# Substitutions in a helical minibinder against transaldolase

The target was transaldolase, possibly represented by just one domain. Its binding site consisted mostly of strands, where hydrophobic side chains lay among acidic and other polar groups, with loops supplying the rest.

Target sequence: MSDATYADAVIMEMNGRDIEIVSIKPQTTTGRKPVKTMNRNGRVNGYCDGVTEHKLSVTAAIPIDGTEIDWDNITKAKITIYPINDEDRRTSYLDCFTVDTGEQYEVDNEARIDIEMIALHKIKE

The binder was a 64-residue protein with two helices.

Starting sequence: SSEEEREIAKQRMLALLDMIMSTVRSMFQEKWDAAGGGRRKLVMRKARKAMRLVEAMQAEVRAQ

Backbone model:
């Protein structure tokens, strides 16, 4: 079986350490909203630039001897993602914190943990 | 002026944190609705933890 992981793999670093993951799904949404103002004419006018939210859904494997990462208590983390074959295509999410975690156990499969996180900022490095 | 620019950035960060709080509440509302009986206590504990973290971020920004 050839190296399917290297062909499709995205590398995740958290605070500069490589993290073994099964998947990561970043989602960025912009929340532009109509501005409601009352002026002398009593009219509602315009739009304002919305605030951008960044959500990260991470699935990581749980090693047999347990994980060194305390996922439930991650705060102020920097998460950087890049393709394994293009290390210069880096996207970083700043001030990440964990909202929730969930563990998955299946017969005949490696145990996994799902981590839902929010980042305050997204930058391209 | 740079004072005006800093105040604008502060208000935008507070607006972001307000939206994040709403997102956190929505995520846990979904988990609450999906949870049966005894699992709801755990959902509430996790929700309070996450919301307190966002509140701490809000307080930090307001103190700037």
């Amino acid at each position: 079986m050839s190296d399917a992981t290297y062909a499709d793999a995205v590398i995740m670093e958290m605070n500069g350490r490589d993290i073994e993951i099964v998947s990561i799904k970043p989602q960025t949404t912009t929340g532009r909203k109509p501005v409601k103002t009352m002026n002398r004419n009593g009219r509602v006018n315009g739009y304002c630039d919305g605030v951008t939210e960044h959500k990260l859904s991470v699935t990581a494997a749980i090693p047999i001897d347990g994980t060194e990462i305390d996922w439930d208590n991650i705060t102020k983390a920097k998460i950087t993602i890049y393709p394994i074959n293009d290390e210069d295509r880096r996207t970083s999410y700043l001030d990440c914190f964990t909202v929730d975690t969930g563990e998955q156990y299946e017969v005949d499969n490696e145990a996994r943990i799902d981590i839902e996180m929010i980042a305050l900022h997204k930058i391209k490095e | 002026s740079s004072e005006e620019e800093r105040e604008i950035a502060k208000q935008r960060m507070l607006a972001l944190l307000d939206m994040i709080m709403s997102t956190v509440r929505s995520m846990f509302q979904e988990k609450w609705d999906a949870a049966g009986g005894g699992r709801r206590k755990l959902v509430m504990r996790k929700a309070r933890k996450a919301m307190r973290l966002v509140e701490a971020m809000q307080a930090e920004v307001r103190a700037q």

All structures and outcomes were computed rather than measured, so every verdict on binding is a prediction from scoring a modelled interface.

Initially, the binder's first helix lay against target V51, E53, F97, V99, I118 and L120. The second also covered target F97, and each helix offered a lysine to target D100. Every step altered the best design so far, called the parent.

## Step 1: L42K

The substitution L42K made predicted binding much weaker. Binder L42, in helix 2, had no consistent contact with the target, yet the lysine variant could not be placed reliably. The contacts did not explain this, although the leucine may have supported the binder's own fold.

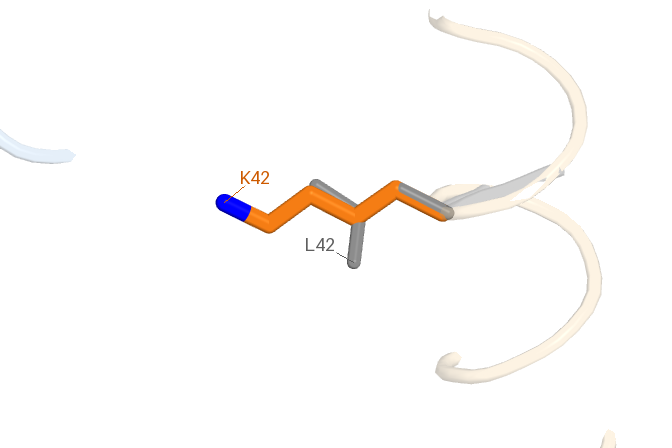
L42K overlaid on the parent's pose, with the old side chain gray and the new one orange; target residues, blue in other close-ups, are too distant to appear. In every panel, a dashed line is a polar contact in that particular model; a bond that most other predictions lack is treated as absent in the text.

## Step 2: A15T, K49S and A50G

Together, A15T, K49S and A50G were far inferior by the score. In the parent, K49 hydrogen-bonded to target N73, while A15 and A50 grazed target V51 and V99, respectively. The variant had no dependable binding geometry. Serine may have been too short for the hydrogen bond, or glycine may have loosened helix 2, but the effects were inseparable.

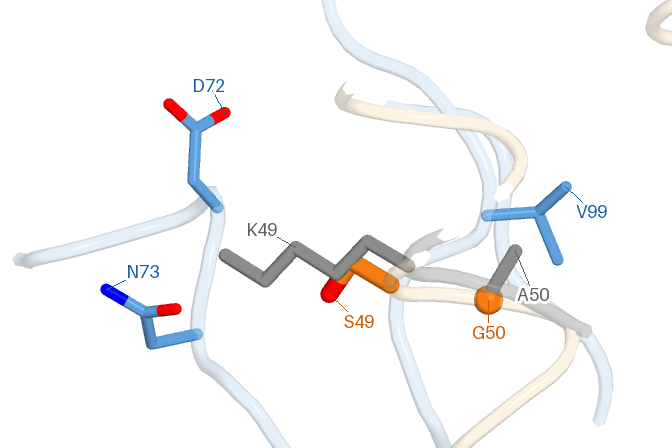
K49S and A50G with target D72, N73 and V99.

## Step 3: I20V, A59E and V61A

Combining I20V, A59E and V61A was predicted to improve binding greatly, and this variant became the parent. In helix 1, valine kept the isoleucine's contacts with target F97 and I118, offering that hydrophobic patch a similarly branched side chain with one carbon fewer. Binder positions 59 and 61, in helix 2, had no persistent target contact before or after. The contacts therefore left the gain unexplained, and no single substitution could be credited.

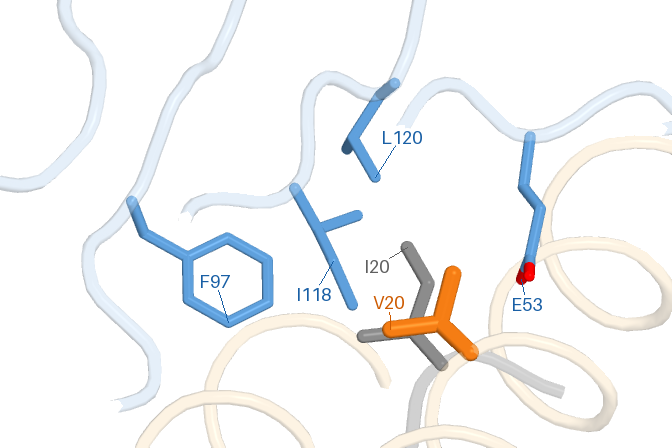
I20V with target E53, F97, I118 and L120.

## Step 4: E60I

Predicted binding was far weaker with E60I. Binder E60, near the end of helix 2, only brushed target K76 in this parent, though the two had formed a salt bridge in the starting design. The variant gave no credible complex, perhaps because a hydrophobic side chain was poorly suited to a position beside a charged group.

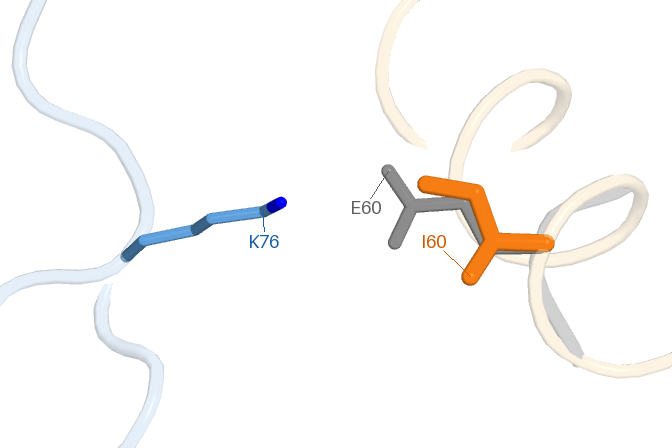
E60I overlaid on the parent's pose, beside target K76.

## Step 5: M19F, V20I and K49I

The set M19F, V20I and K49I was predicted to impair binding severely. The parent's M19 had rested on target V51, T52 and E53, and its V20 on target F97 and I118. Its K49 had hydrogen-bonded to target N73 and the backbone of D72, which an isoleucine side chain cannot do. With no trustworthy model of the complex, that loss could not be distinguished from possible crowding along helix 1.

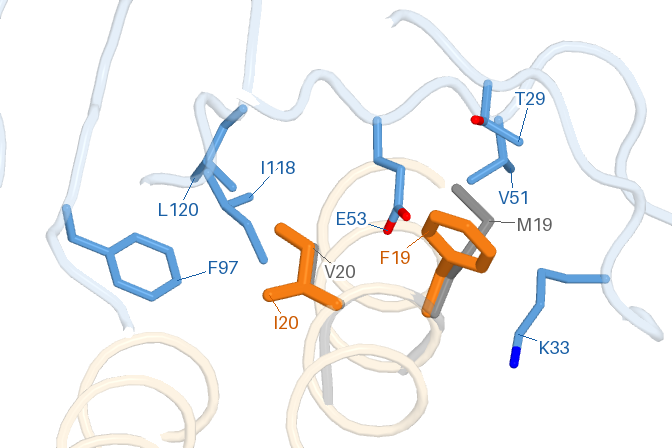
M19F and V20I overlaid on the parent's pose, with target V51, E53, F97 and I118 among the residues drawn.

## Step 6: K31H

By the score, K31H was far inferior to the parent. Binder K31, in helix 1, had formed salt bridges with target D100 and E116, and without it no convincing placement emerged. Histidine is shorter and mostly uncharged at neutral pH, so it probably complemented this acidic patch poorly.

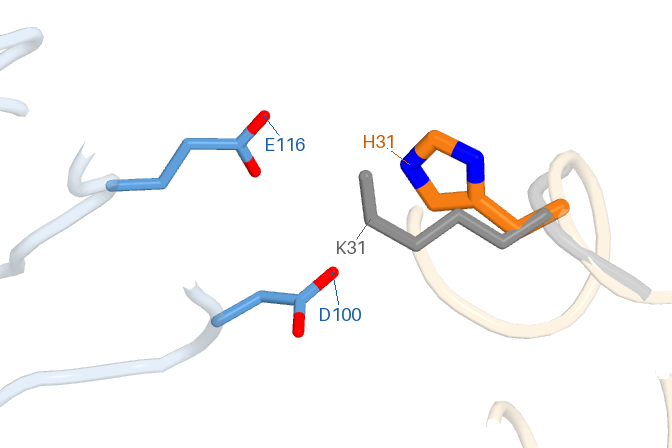
K31H overlaid on the parent's pose, with target D100 and E116.

## Step 7: L17W, V54Y and E60D

With L17W, V54Y and E60D, predicted binding became much weaker. Binder L17 had packed against target L120, which the tryptophan merely skimmed. Binder Y54 stayed on target F97, and D60 made fuller contact with target K76. Some contacts appeared elsewhere, but binder L16 lost target L120, and binder K49 lost its bond to the target D72 backbone. The two large rings may have shifted how the helices sat.

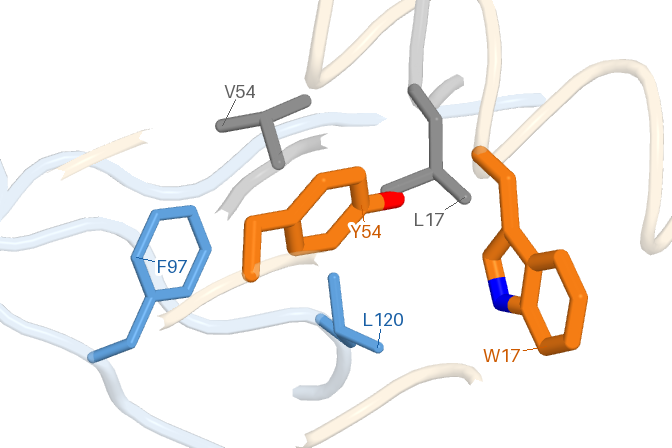
V54Y and L17W with target F97 and L120.

## Step 8: E30K

The charge reversal E30K was superior by the score and was carried forward in the new parent. Neither side chain at this helix 1 position engaged the target consistently. Elsewhere, binder V24 gained contact with target V99, while binder K31 lost its salt bridge to target E116. These changes did not clearly account for the gain, but a more positive binder surface may have suited the site's acidic residues at longer range.

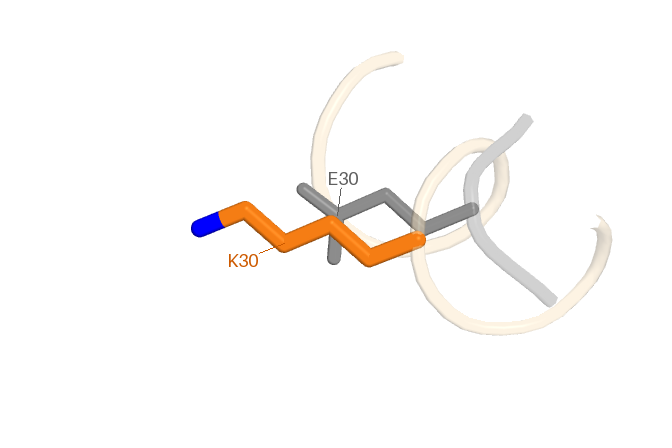
E30K, with no target residue near enough to be drawn.

## Step 9: V20I, K49I and L53K

Predicted binding was essentially unchanged by V20I, K49I and L53K, so the parent was retained. Binder I20 added a contact with target L120, while I49 gave up the hydrogen bonds to target D72 and N73. One turn along helix 2, K53 preserved the leucine's packing against target T75 and F97 and bonded to the target backbone at D72 and T98. Lysine, a hydrocarbon chain ending in an amine, can do both jobs and may have offset the lost bonds.

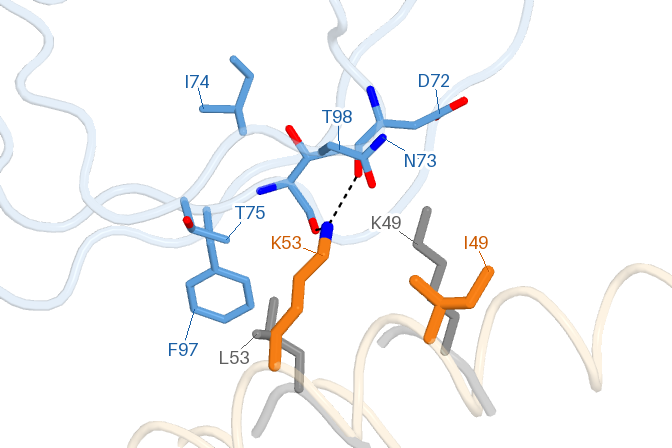
L53K and K49I with target D72, N73, I74, T75, F97 and T98.

## Step 10: M13E, M19F and L53H

The variant carrying M13E, M19F and L53H was comparable to the parent by the score and was not adopted. Binder F19 covered the same surface as methionine, namely target T29, T30, G31, V51 and E53, suggesting room for a ring. Binder position 13 lost target L120, and position 53 kept target T75 but lost F97. Binder V24 moved from target V99 to F97, possibly compensating.

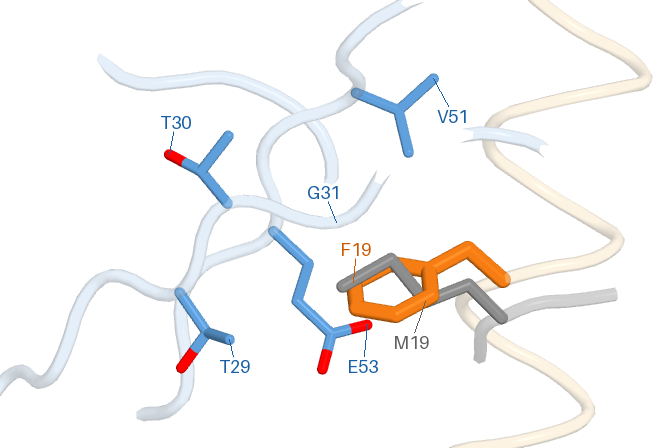
M19F with target T29, T30, G31, V51 and E53.

## Step 11: M19R, V20P and K49R

Introducing M19R, V20P and K49R was predicted to impair binding greatly. Locally, the contacts looked reasonable: binder R19 left target T29, T30 and G31 but formed a salt bridge with target E53, while binder P20 and R49 kept their predecessors' partners. However, binder L16 lost its packing against target V51, E53 and L120. Proline lacks the backbone hydrogen-bond donor that a helix needs and may have distorted this stretch, though it was not tested alone.

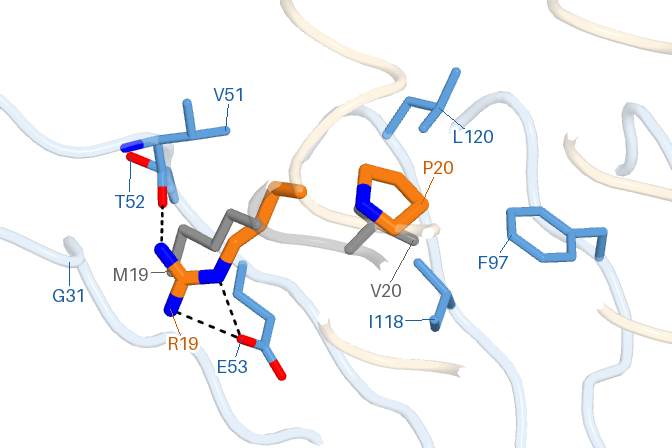
M19R and V20P with target G31, V51, T52, E53, F97, I118 and L120.

## Step 12: S2P

S2P left predicted binding about the same, and the parent stood. Neither residue made lasting contact with the target. Proline is generally tolerated at the start of a helix, which probably explained its harmlessness here.

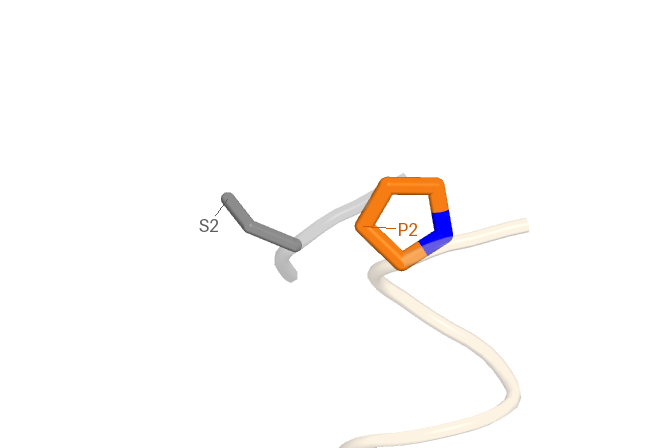
S2P, with no target residue close enough to show.

## Step 13: F28S

Much weaker predicted binding followed from F28S. Binder F28, in helix 1, had lain against target V99 and D100, and the serine variant could not be positioned with confidence. A small polar side chain presumably could not replace the broad nonpolar surface of the ring.

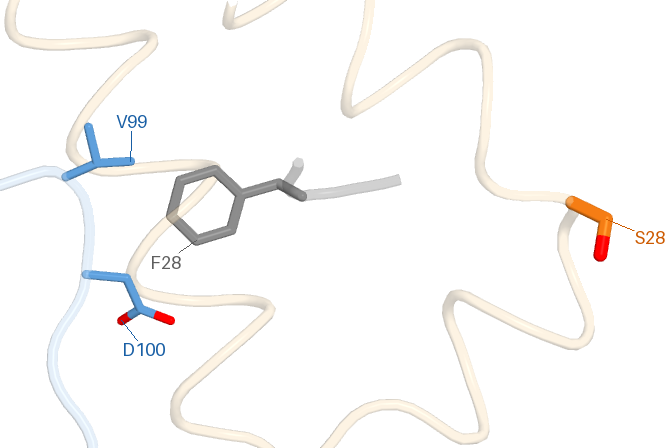
F28S overlaid on the parent's pose, with target V99 and D100.

## Step 14: L16D

L16D proved far inferior by the score. The leucine had joined helix 1 to target V51, E53 and L120, whereas aspartate made only glancing contact with target H121. A short, charged side chain was probably unfavorable both against the hydrophobic pair and beside the like charge of target E53.

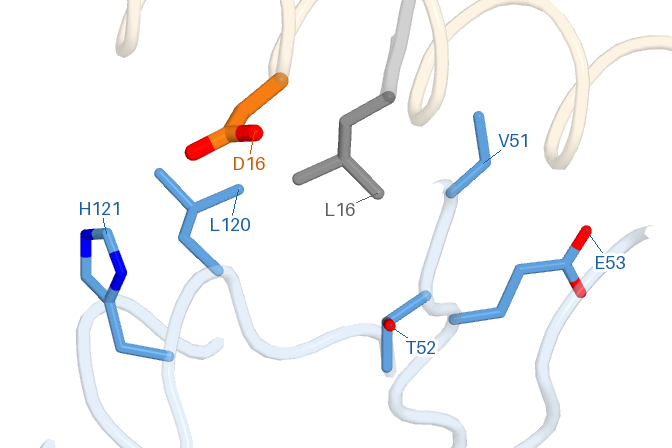
L16D with target V51, T52, E53, L120 and H121.

## Step 15: M19Q, V20H and L53I

Predicted binding weakened sharply with M19Q, V20H and L53I. In the parent, M19 spanned target residues including V51 and E53, while V20 and L53 met target F97 from separate helices. No reliable complex was obtained for the variant. A larger, polar histidine may have fitted badly against target F97 and I118, but either accompanying substitution could have contributed.

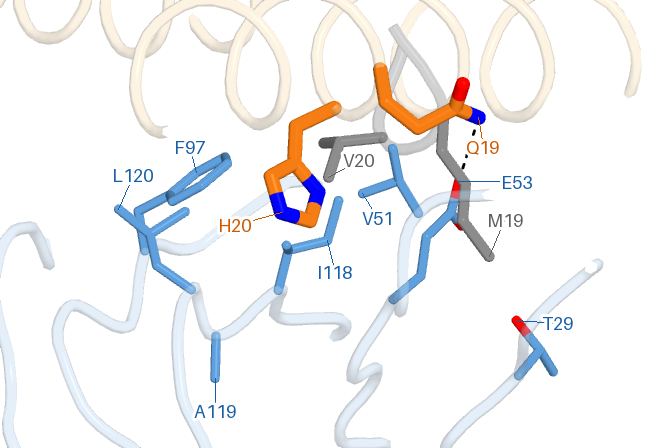
M19Q and V20H with target T29, V51, E53, F97, I118, A119 and L120.

## Step 16: M19Y

On its own, M19Y roughly matched the parent by the score and was not kept. Of the methionine's partners, tyrosine retained only target V51. Binder L16 also lost target E53, and binder V24 lost target V99. The methionine's wider reach therefore appeared dispensable.

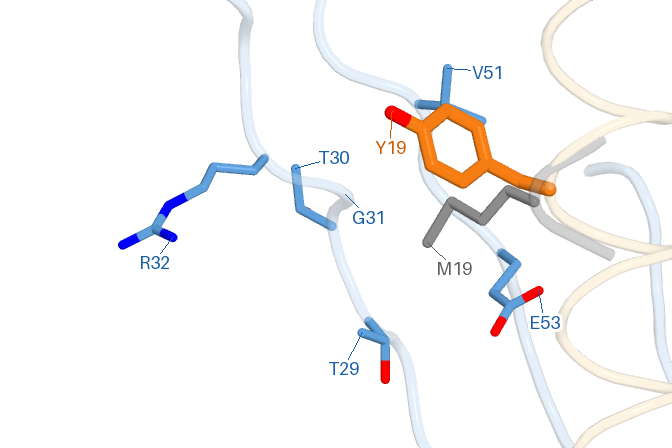
M19Y with target T29, T30, G31, R32, V51 and E53.

## Step 17: M27W

M27W was predicted to impair binding. In helix 1, tryptophan kept the methionine's contacts with target V99 and E116 and added packing and a hydrogen bond to target D100. Meanwhile, binder K31 stopped packing against that aspartate. The bulky ring may have intruded on the lysine, costing more than its new contacts supplied.

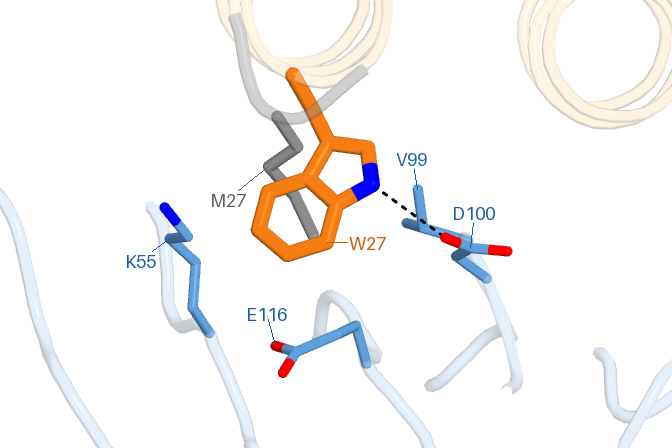
M27W with target K55, V99, D100 and E116.

## The resulting design and the target's preferences

The best design came from step 8. It carried I20V, E30K, A59E and V61A, and its predicted binding was much stronger than that of the starting design, with a confidently modelled interface.

Final sequence: SSEEEREIAKQRMLALLDMVMSTVRSMFQKKWDAAGGGRRKLVMRKARKAMRLVEAMQEEARAQ

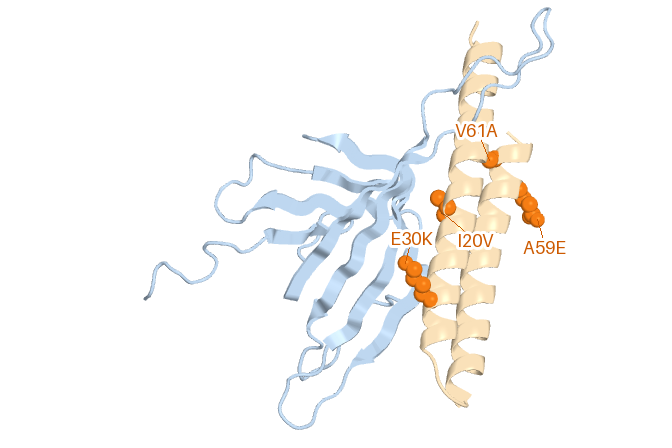
The final complex, with the target pale blue, the binder pale orange and side chains that differ from the start as orange spheres.

The predictions favored a hydrophobic face on binder helix 1, with leucine at 16 against target V51 and L120, a compact aliphatic residue at 20 against target F97 and I118, and methionine at 27 and phenylalanine at 28 over target V99. Binder position 19 accepted methionine or an aromatic ring against target V51. On helix 2, binder L53, V54 and M57 also covered target F97, although position 53 tolerated lysine or histidine in combination with other substitutions.

Among polar residues, the predictions favored lysine at binder position 31, paired with target D100, and lysine over glutamate at 30. Binder K46 also paired with target D100, and binder T23 hydrogen-bonded to target E53, but neither was varied. The hydrogen bonds of binder K49 were dispensable in one combination.

The predictions argued against aspartate at binder position 16, tryptophan at 27, serine at 28 and histidine at 31. Less certainly, they also disfavored proline or glycine in the middle of a helix. Even positions with little or no target contact called for care, since L42K and E60I each greatly weakened predicted binding.